# Substitutions in a minibinder against bacterial arsenate reductase

The target is bacterial arsenate reductase: MKMVIFYEKPGCATNTRQKALLRSAGCMILERNLLDHGMNRDELYSYLHDLSVSQWFNPNAPAITQGLIDPHAFSTSQALDALMREPILIRRPLMLIAGQKMCGFDQLKIEALLGQRLDARIDESCSSTSDHCA

The starting minibinder is: GENVELTEEEEKEEEKFVKEILESEDYPKFVKNGMTEKTLRKIFRKWVKEGKKVSIATFVVEEYEKLQ

A model of the two together, with the target as the first chain:
């Protein structure tokens, strides 16, 4: 049984499309609200540690697009503190999939973990959604 | 009785565990795969008796490993 814990921004069109891809591959999704995730610092780090610190950040977050925060200027500890204070800064999705924790929707890695290709074409469900993913 | 061996905190954790799965959009698929509410409670209580750390993440990993 292919269960996935999927930390999302509720209502995000991109996260909705990503979940549709996983469901088409036979996954069953347990959604969690990333903006109110309830993880402690160590749990959050466990999703992030395989990436460089700057890659932990949502490039579309307002503070980043406005230049108020530079993701390349953080130490590990400073980055975790910032992400814990403002979950909107966390790159989405965070997933537990096939026993692996990851940050971001890395389709090649996901396909390798699931042993199958994801259907990049989600017919009717993908065509009409506006994307408000900050 | 033996039927109520969970602490108050464990009972709260059981309800949280069950609720998260029952409220999933994919709950019909969980049921089709044999993960009814009754089965989920059996699994939770078994893990408590075995001294395992019980969480949704542990459940997801353990059920995935059974497919290997």
């Amino acid at each position: 049984m292919k269960m996935v814990i999927f930390y999302e921004k509720p209502g995000c069109a991109t996260n909705t499309r990503q979940k549709a891809l996983l469901r088409s591959a036979g996954c069953m999704i347990l959604e969690r609200n990333l903006l109110d995730h309830g993880m402690n610092r160590d749990e959050l780090y466990s999703y992030l540690h395989d990436l460089s610190v700057s890659q932990w950040f949502n490039p579309n977050a307002p503070a980043i697009t406005q230049g108020l925060i530079d993701p390349h200027a953080f130490s590990t500890s400073q980055a975790l503190d910032a992400l814990m204070r403002e979950p909107i800064l966390i790159r989405r999705p965070l997933m537990l999939i096939a026993g692996q924790k990851m940050c971001g929707f890395d389709q090649l890695k996901i396909e390798a973990l699931l042993g199958q290709r994801l259907d990049a074409r989600i017919d009717e469900s993908c065509s009409s959604t506006s994307d408000h993913c900050a | 009785g033996e039927n109520v061996e969970l602490t108050e905190e464990e009972e709260k954790e059981e309800e949280k565990f069950v609720k998260e799965i029952l409220e999933s959009e994919d709950y019909p698929k969980f049921v089709k795969n044999g993960m009814t509410e009754k089965t989920l409670r059996k699994i939770f209580r078994k893990w408590v008796k075995e001294g395992k750390k019980v969480s949704i993440a542990t459940f997801v990993v353990e059920e995935y490993e059974k497919l290997q």

All structures and binding effects here are model predictions, and experiments might show otherwise.

1. What does Y64L + L67V do to the binder's fourth helix, where Y64 rests against target A98 and L67 against target M1? Predicted binding is reduced, so the starting design stays the parent, the best design so far. The model cannot place this candidate reliably on the target, leaving no new contacts to inspect. Both side chains remain hydrophobic but shrink, so they may no longer reach their partners. Either substitution could be responsible.

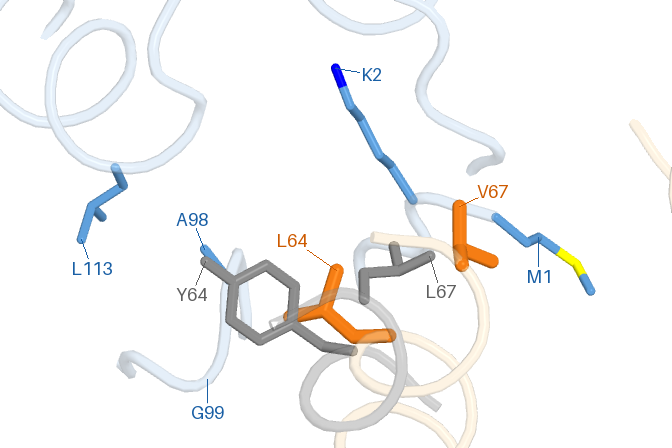
Binder substitutions Y64L + L67V near target M1 and A98, with old side chains in gray, new ones in orange and target residues in blue. Each close-up shows one of several predicted models, with close polar atoms joined by dashes; a bond that most other predictions lack is treated as absent in the text.

2. How does the binder fare with I21L + K29E, given that I21 in its first helix only grazes target L30 and K29 in its second lies against target M28? It is far less likely to bind, by the model, and no dependable binding arrangement emerges. One substitution reshapes a hydrophobic side chain and the other reverses a charge. It is tempting to blame the charge, but this pair alone cannot separate the two.

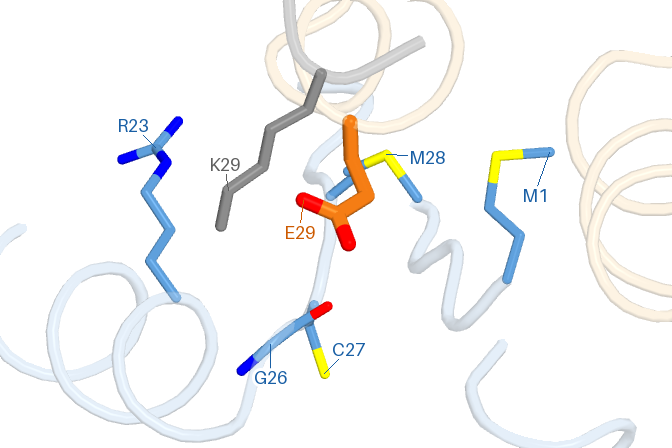
Binder K29E, overlaid on the parent's pose, near target R23, C27 and M28.

3. What if L67F alone puts an aromatic ring where the binder's leucine meets target M1? The substitution is computed to be unfavorable, and the binder's position becomes uncertain. Phenylalanine is larger and flatter than leucine, while the valine in candidate 1 is smaller. A preference for leucine's shape would fit both results, although only phenylalanine is tested by itself.

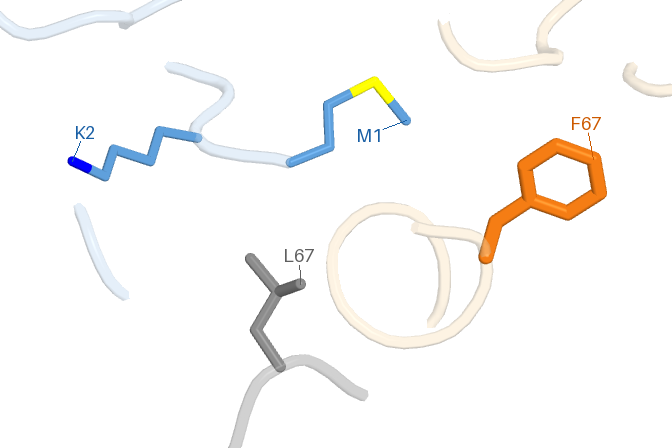
Binder L67F, overlaid on the parent's pose, beside target M1 and K2.

4. What follows from E63P + L67A, which replaces the fourth helix's contacts with target M3 and M1, respectively? The pair is predicted to diminish binding, and it yields no trustworthy complex. Proline lacks the backbone NH used in helical hydrogen bonds, and alanine removes most of leucine's packing surface. Either could loosen this end of the binder from the target methionines.

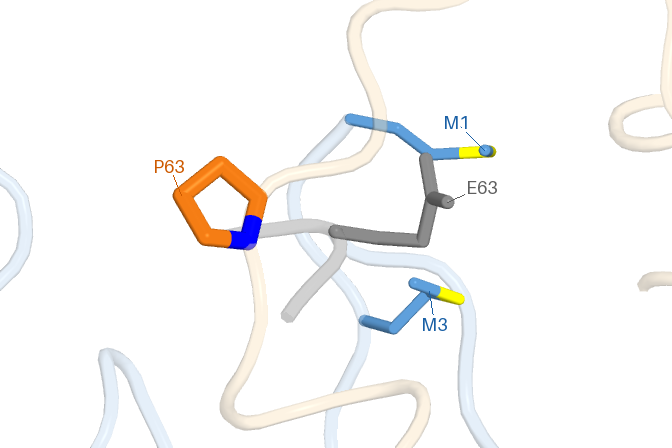
Binder E63P, placed on the parent's pose, with target M1 and M3.

5. Does I21L matter on its own, when the binder's isoleucine makes only a glancing contact with target L30? It does: predicted binding is greatly reduced, with no reliable placement. This substitution could therefore account for the loss in candidate 2, leaving the effect of K29E unknown. So light a contact does not explain the result. Isoleucine branches closer to the backbone than leucine, and that shape may matter to how the binder's own helices fit together.

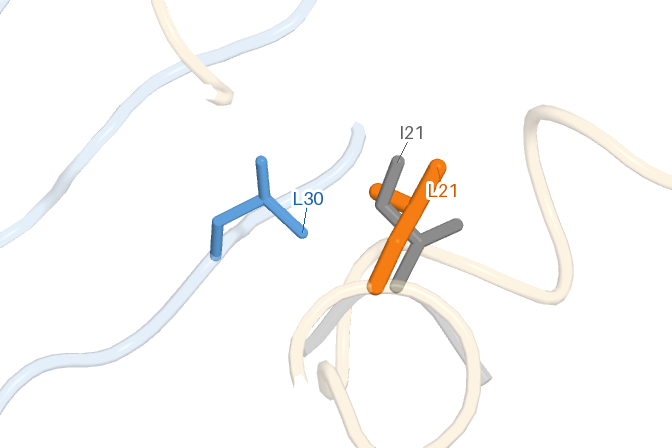
Binder I21L, overlaid on the parent's pose, next to target L30.

6. What happens with F30V + V60G, where binder F30 touches target M1, M3, M28 and L30, and binder V60 touches target M3, I5 and L96? The model finds this candidate much less likely to bind and cannot settle on a position for it. Both old residues cover a hydrophobic patch formed largely by the target's strands. Losing the ring and the entire valine side chain probably leaves that patch poorly covered, and glycine may also weaken the helix. The share due to each substitution is unknown.

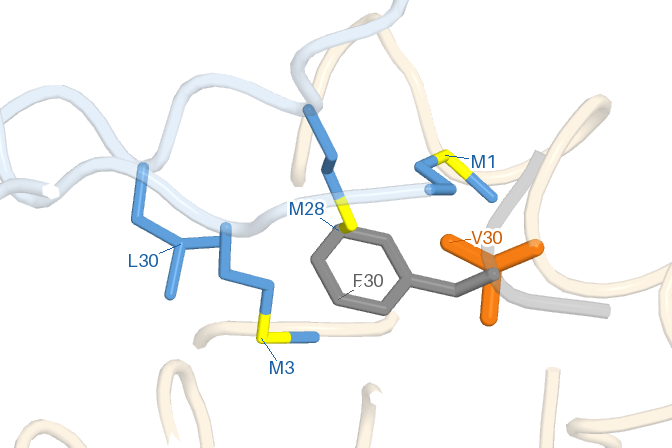
Binder F30V among target M1, M3, M28 and L30.

7. Binder E63 is a charged residue lying against hydrophobic target M3, so how does E63I compare? It is computed to be unfavorable, and the resulting complex is too uncertain to interpret. Glutamate can pack with its methylene groups while keeping its charge in water, and a branched isoleucine may fit this spot less well. A hydrophobic neighbor does not always call for a hydrophobic replacement.

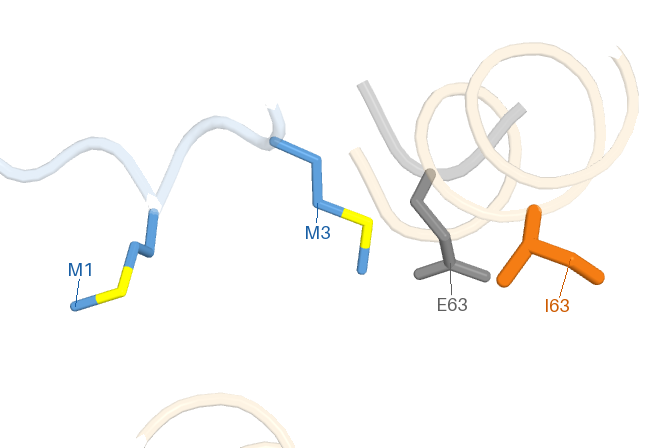
Binder E63I beside target M1 and M3.

8. What comes of K29N, which exchanges the binder's long, positive lysine against target M28 for a short, neutral amide? It is predicted to boost binding greatly, and this candidate becomes the parent. N29 still touches target M28. Elsewhere, binder E63 gains a hydrogen bond from its backbone to that of target M1, while binder I56 loses contact with target R32. The shorter, uncharged side chain may let the binder settle more closely against the start of the target chain, though the local contact alone does not explain the gain.

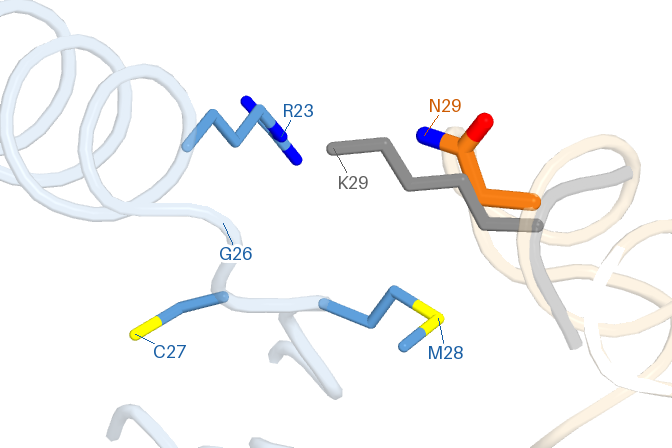
Binder K29N near target R23, C27 and M28.

9. How does the parent respond to I56L + E63D, when its I56 touches target I5 and its E63 lies against target M1 and M3, with a backbone hydrogen bond to M1? Predicted binding is sharply reduced, and the candidate has no well-defined place on the target. Each substitution keeps the chemical class but alters the shape. Aspartate offers less reach and is less suited to helices than glutamate, while leucine moves a branch point beside the target's strands. Either might disturb a close fit.

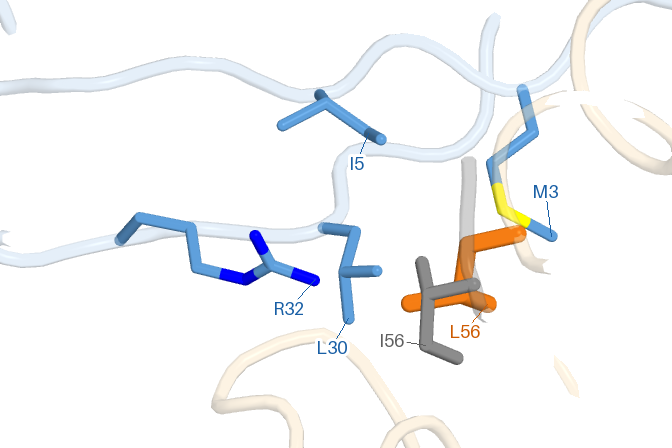
Binder I56L with target I5, L30 and R32.

10. What is the effect of N3D, in a loop at the start of the binder that makes no lasting contact with the target? Predicted binding is essentially unchanged, and the parent is kept. D3 forms no stable contact either, so the added negative charge is probably too far from the interface to matter.

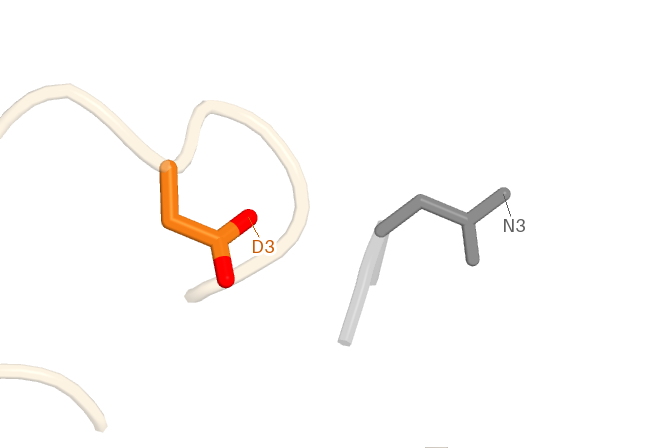
Binder N3D, with the parent overlaid on the new pose and no target residue close enough to draw.

11. What does V60R do where the binder's valine sits against target M3, I5 and L96? By the model, the candidate is far less likely to bind, and its placement is unreliable. Arginine is long and charged, so it probably crowds this hydrophobic patch while finding nothing to replace the water around its charge. Together with candidate 6, this suggests that position 60 suits a compact nonpolar side chain.

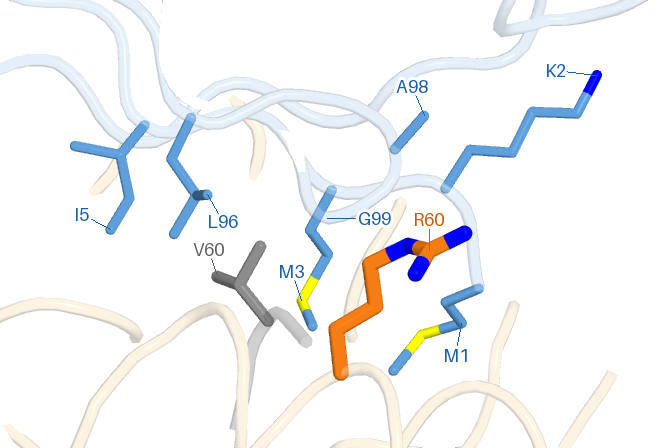
Binder V60R, placed on the parent's pose, among target M3, I5 and L96.

12. What about N3D + E14Y, when neither binder N3 nor E14, in the first helix, holds a steady contact with the target? Predicted binding is greatly improved, and both substitutions join K29N in the new parent. Neither new residue makes a lasting target contact, but the binder shifts. Its K16 gains a salt bridge to target D36, F17 meets target R32, and I21 now rests on target L30. Binder S24 loses its hydrogen bond to the backbone of target I29, F30 leaves target M1, and E25 is no longer near the like charge of target E31. Since N3D alone is neutral, E14Y is the likely cause, perhaps with help from D3. Removing a charge from a glutamate-rich stretch, or adding a ring, may alter how the first helix sits.

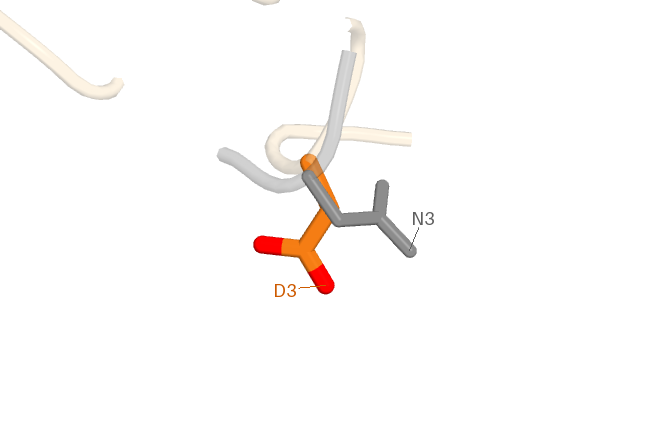
Binder N3D, with the previous parent laid onto the new pose and no target residue within drawing range.

13. How does E25R + S55A play out, given that binder E25 forms a salt bridge with target R23, and binder S55 touches target M39 and hydrogen bonds to target E43? The pair is computed to be about neutral and is not carried forward. R25 still lies against target R23, now with like charges close together. A55 keeps the M39 contact and a backbone hydrogen bond to E43, losing only the side-chain bond. Binder A57 also gains contact with target L30, while binder M35 leaves target M3. The lost polar contacts may be worth little in these loops, or the changes may offset one another.

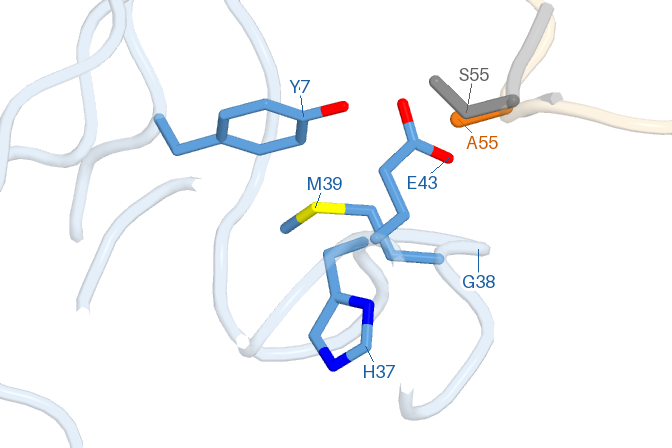
Binder S55A near target Y7, M39 and E43.

14. Where does I21V + E25K lead, with binder I21 now resting on target L30 and binder E25 paired with target R23? Predicted binding stays about the same, so the parent remains. V21 only brushes L30, and K25 keeps contact with R23 despite their like charges. The salt bridge again appears dispensable. Valine shares isoleucine's branching near the backbone, which may explain why it is tolerated and leucine is not, although the two are tested in different parents.

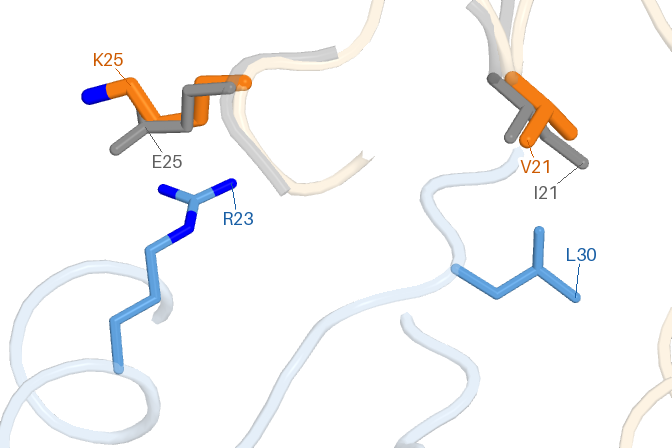
Binder I21V + E25K with target L30 and R23.

15. What results from R45K + T58S, where R45 in the binder's third helix has no persistent target contact and T58 in its fourth hydrogen bonds to target E43? The candidate is about as likely to bind as the parent, by the model, and is not adopted. K45 likewise has no steady partner on the target, and S58 preserves the bond to E43. The hydroxyl shared by serine and threonine seems sufficient here.

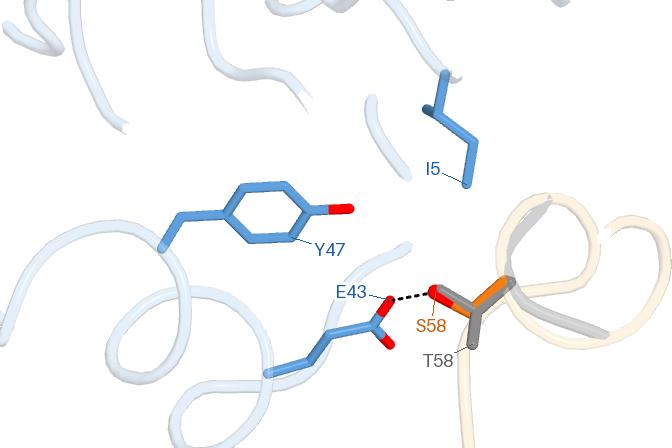
Binder T58S near target I5, E43 and Y47.

16. What does I21R + D26L bring, when binder I21 touches target L30, and binder D26 lies against target R23, M28 and I29, with a salt bridge to R23 and a hydrogen bond to the I29 backbone? The pair is predicted to diminish binding severely. R21 keeps the L30 contact and bonds to the backbone of target E31, but brings its charge close to target R32. L26 still touches R23 and I29 and removes a like-charge pairing with E31, yet loses both polar links and the M28 contact. Binder E25 also leaves target R23 and binder N29 leaves target M1, while binder V60 gains target M3. Repulsion at position 21 and lost anchoring at position 26 are both plausible causes.

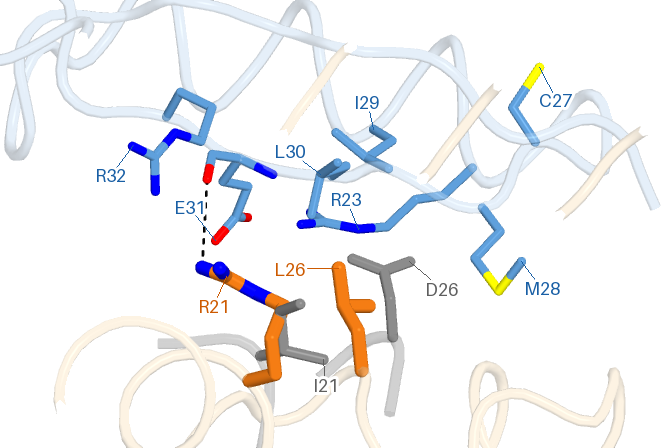
Binder I21R + D26L with target R23, I29, L30, E31 and R32.

The best design overall is candidate 12, which carries N3D + E14Y + K29N. It has a confidently modelled interface and is predicted to be far more likely to bind than the starting design.

Its sequence is: GEDVELTEEEEKEYEKFVKEILESEDYPNFVKNGMTEKTLRKIFRKWVKEGKKVSIATFVVEEYEKLQ

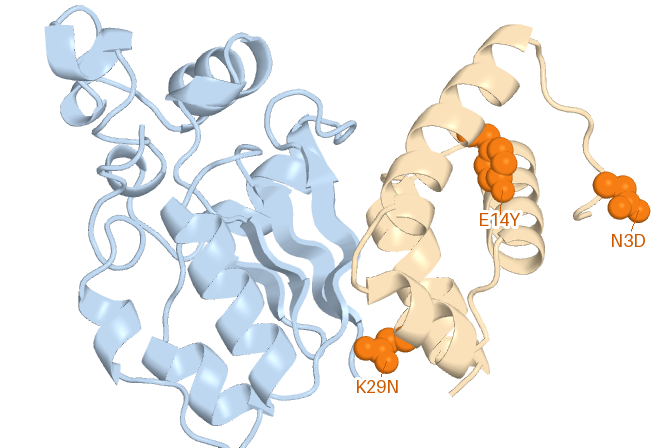
The final complex, with the target in pale blue, the binder in pale orange and the side chains from N3D + E14Y + K29N as orange spheres.

The predictions favor a binder that covers the target's hydrophobic patch of M3, I5, M28, L30 and L96 with closely fitting side chains. On the binder, these are aromatic F30 and Y64, compact V60 and V61, and isoleucine or valine at position 21. They also favor short, neutral asparagine over lysine at binder position 29, and apparently tyrosine at 14, which seems to act indirectly.

Around the patch, the favored design pairs binder D26 with target R23 and the I29 backbone, binder E20 with target R32, and binder K16 with target D36, though none of these links is tested alone. A hydroxyl at binder position 58 and the backbone at 55 meet target E43, while binder position 25 accepts either charge.

The predictions argue against arginine at binder position 60, leucine at 21, isoleucine at 63 and phenylalanine at 67. With less certainty, because the substitutions come in pairs, they also discourage shrinking the binder's F30, V60, Y64 or L67, reshaping I56, putting proline or aspartate at 63, adding a positive charge at 21, or giving up D26.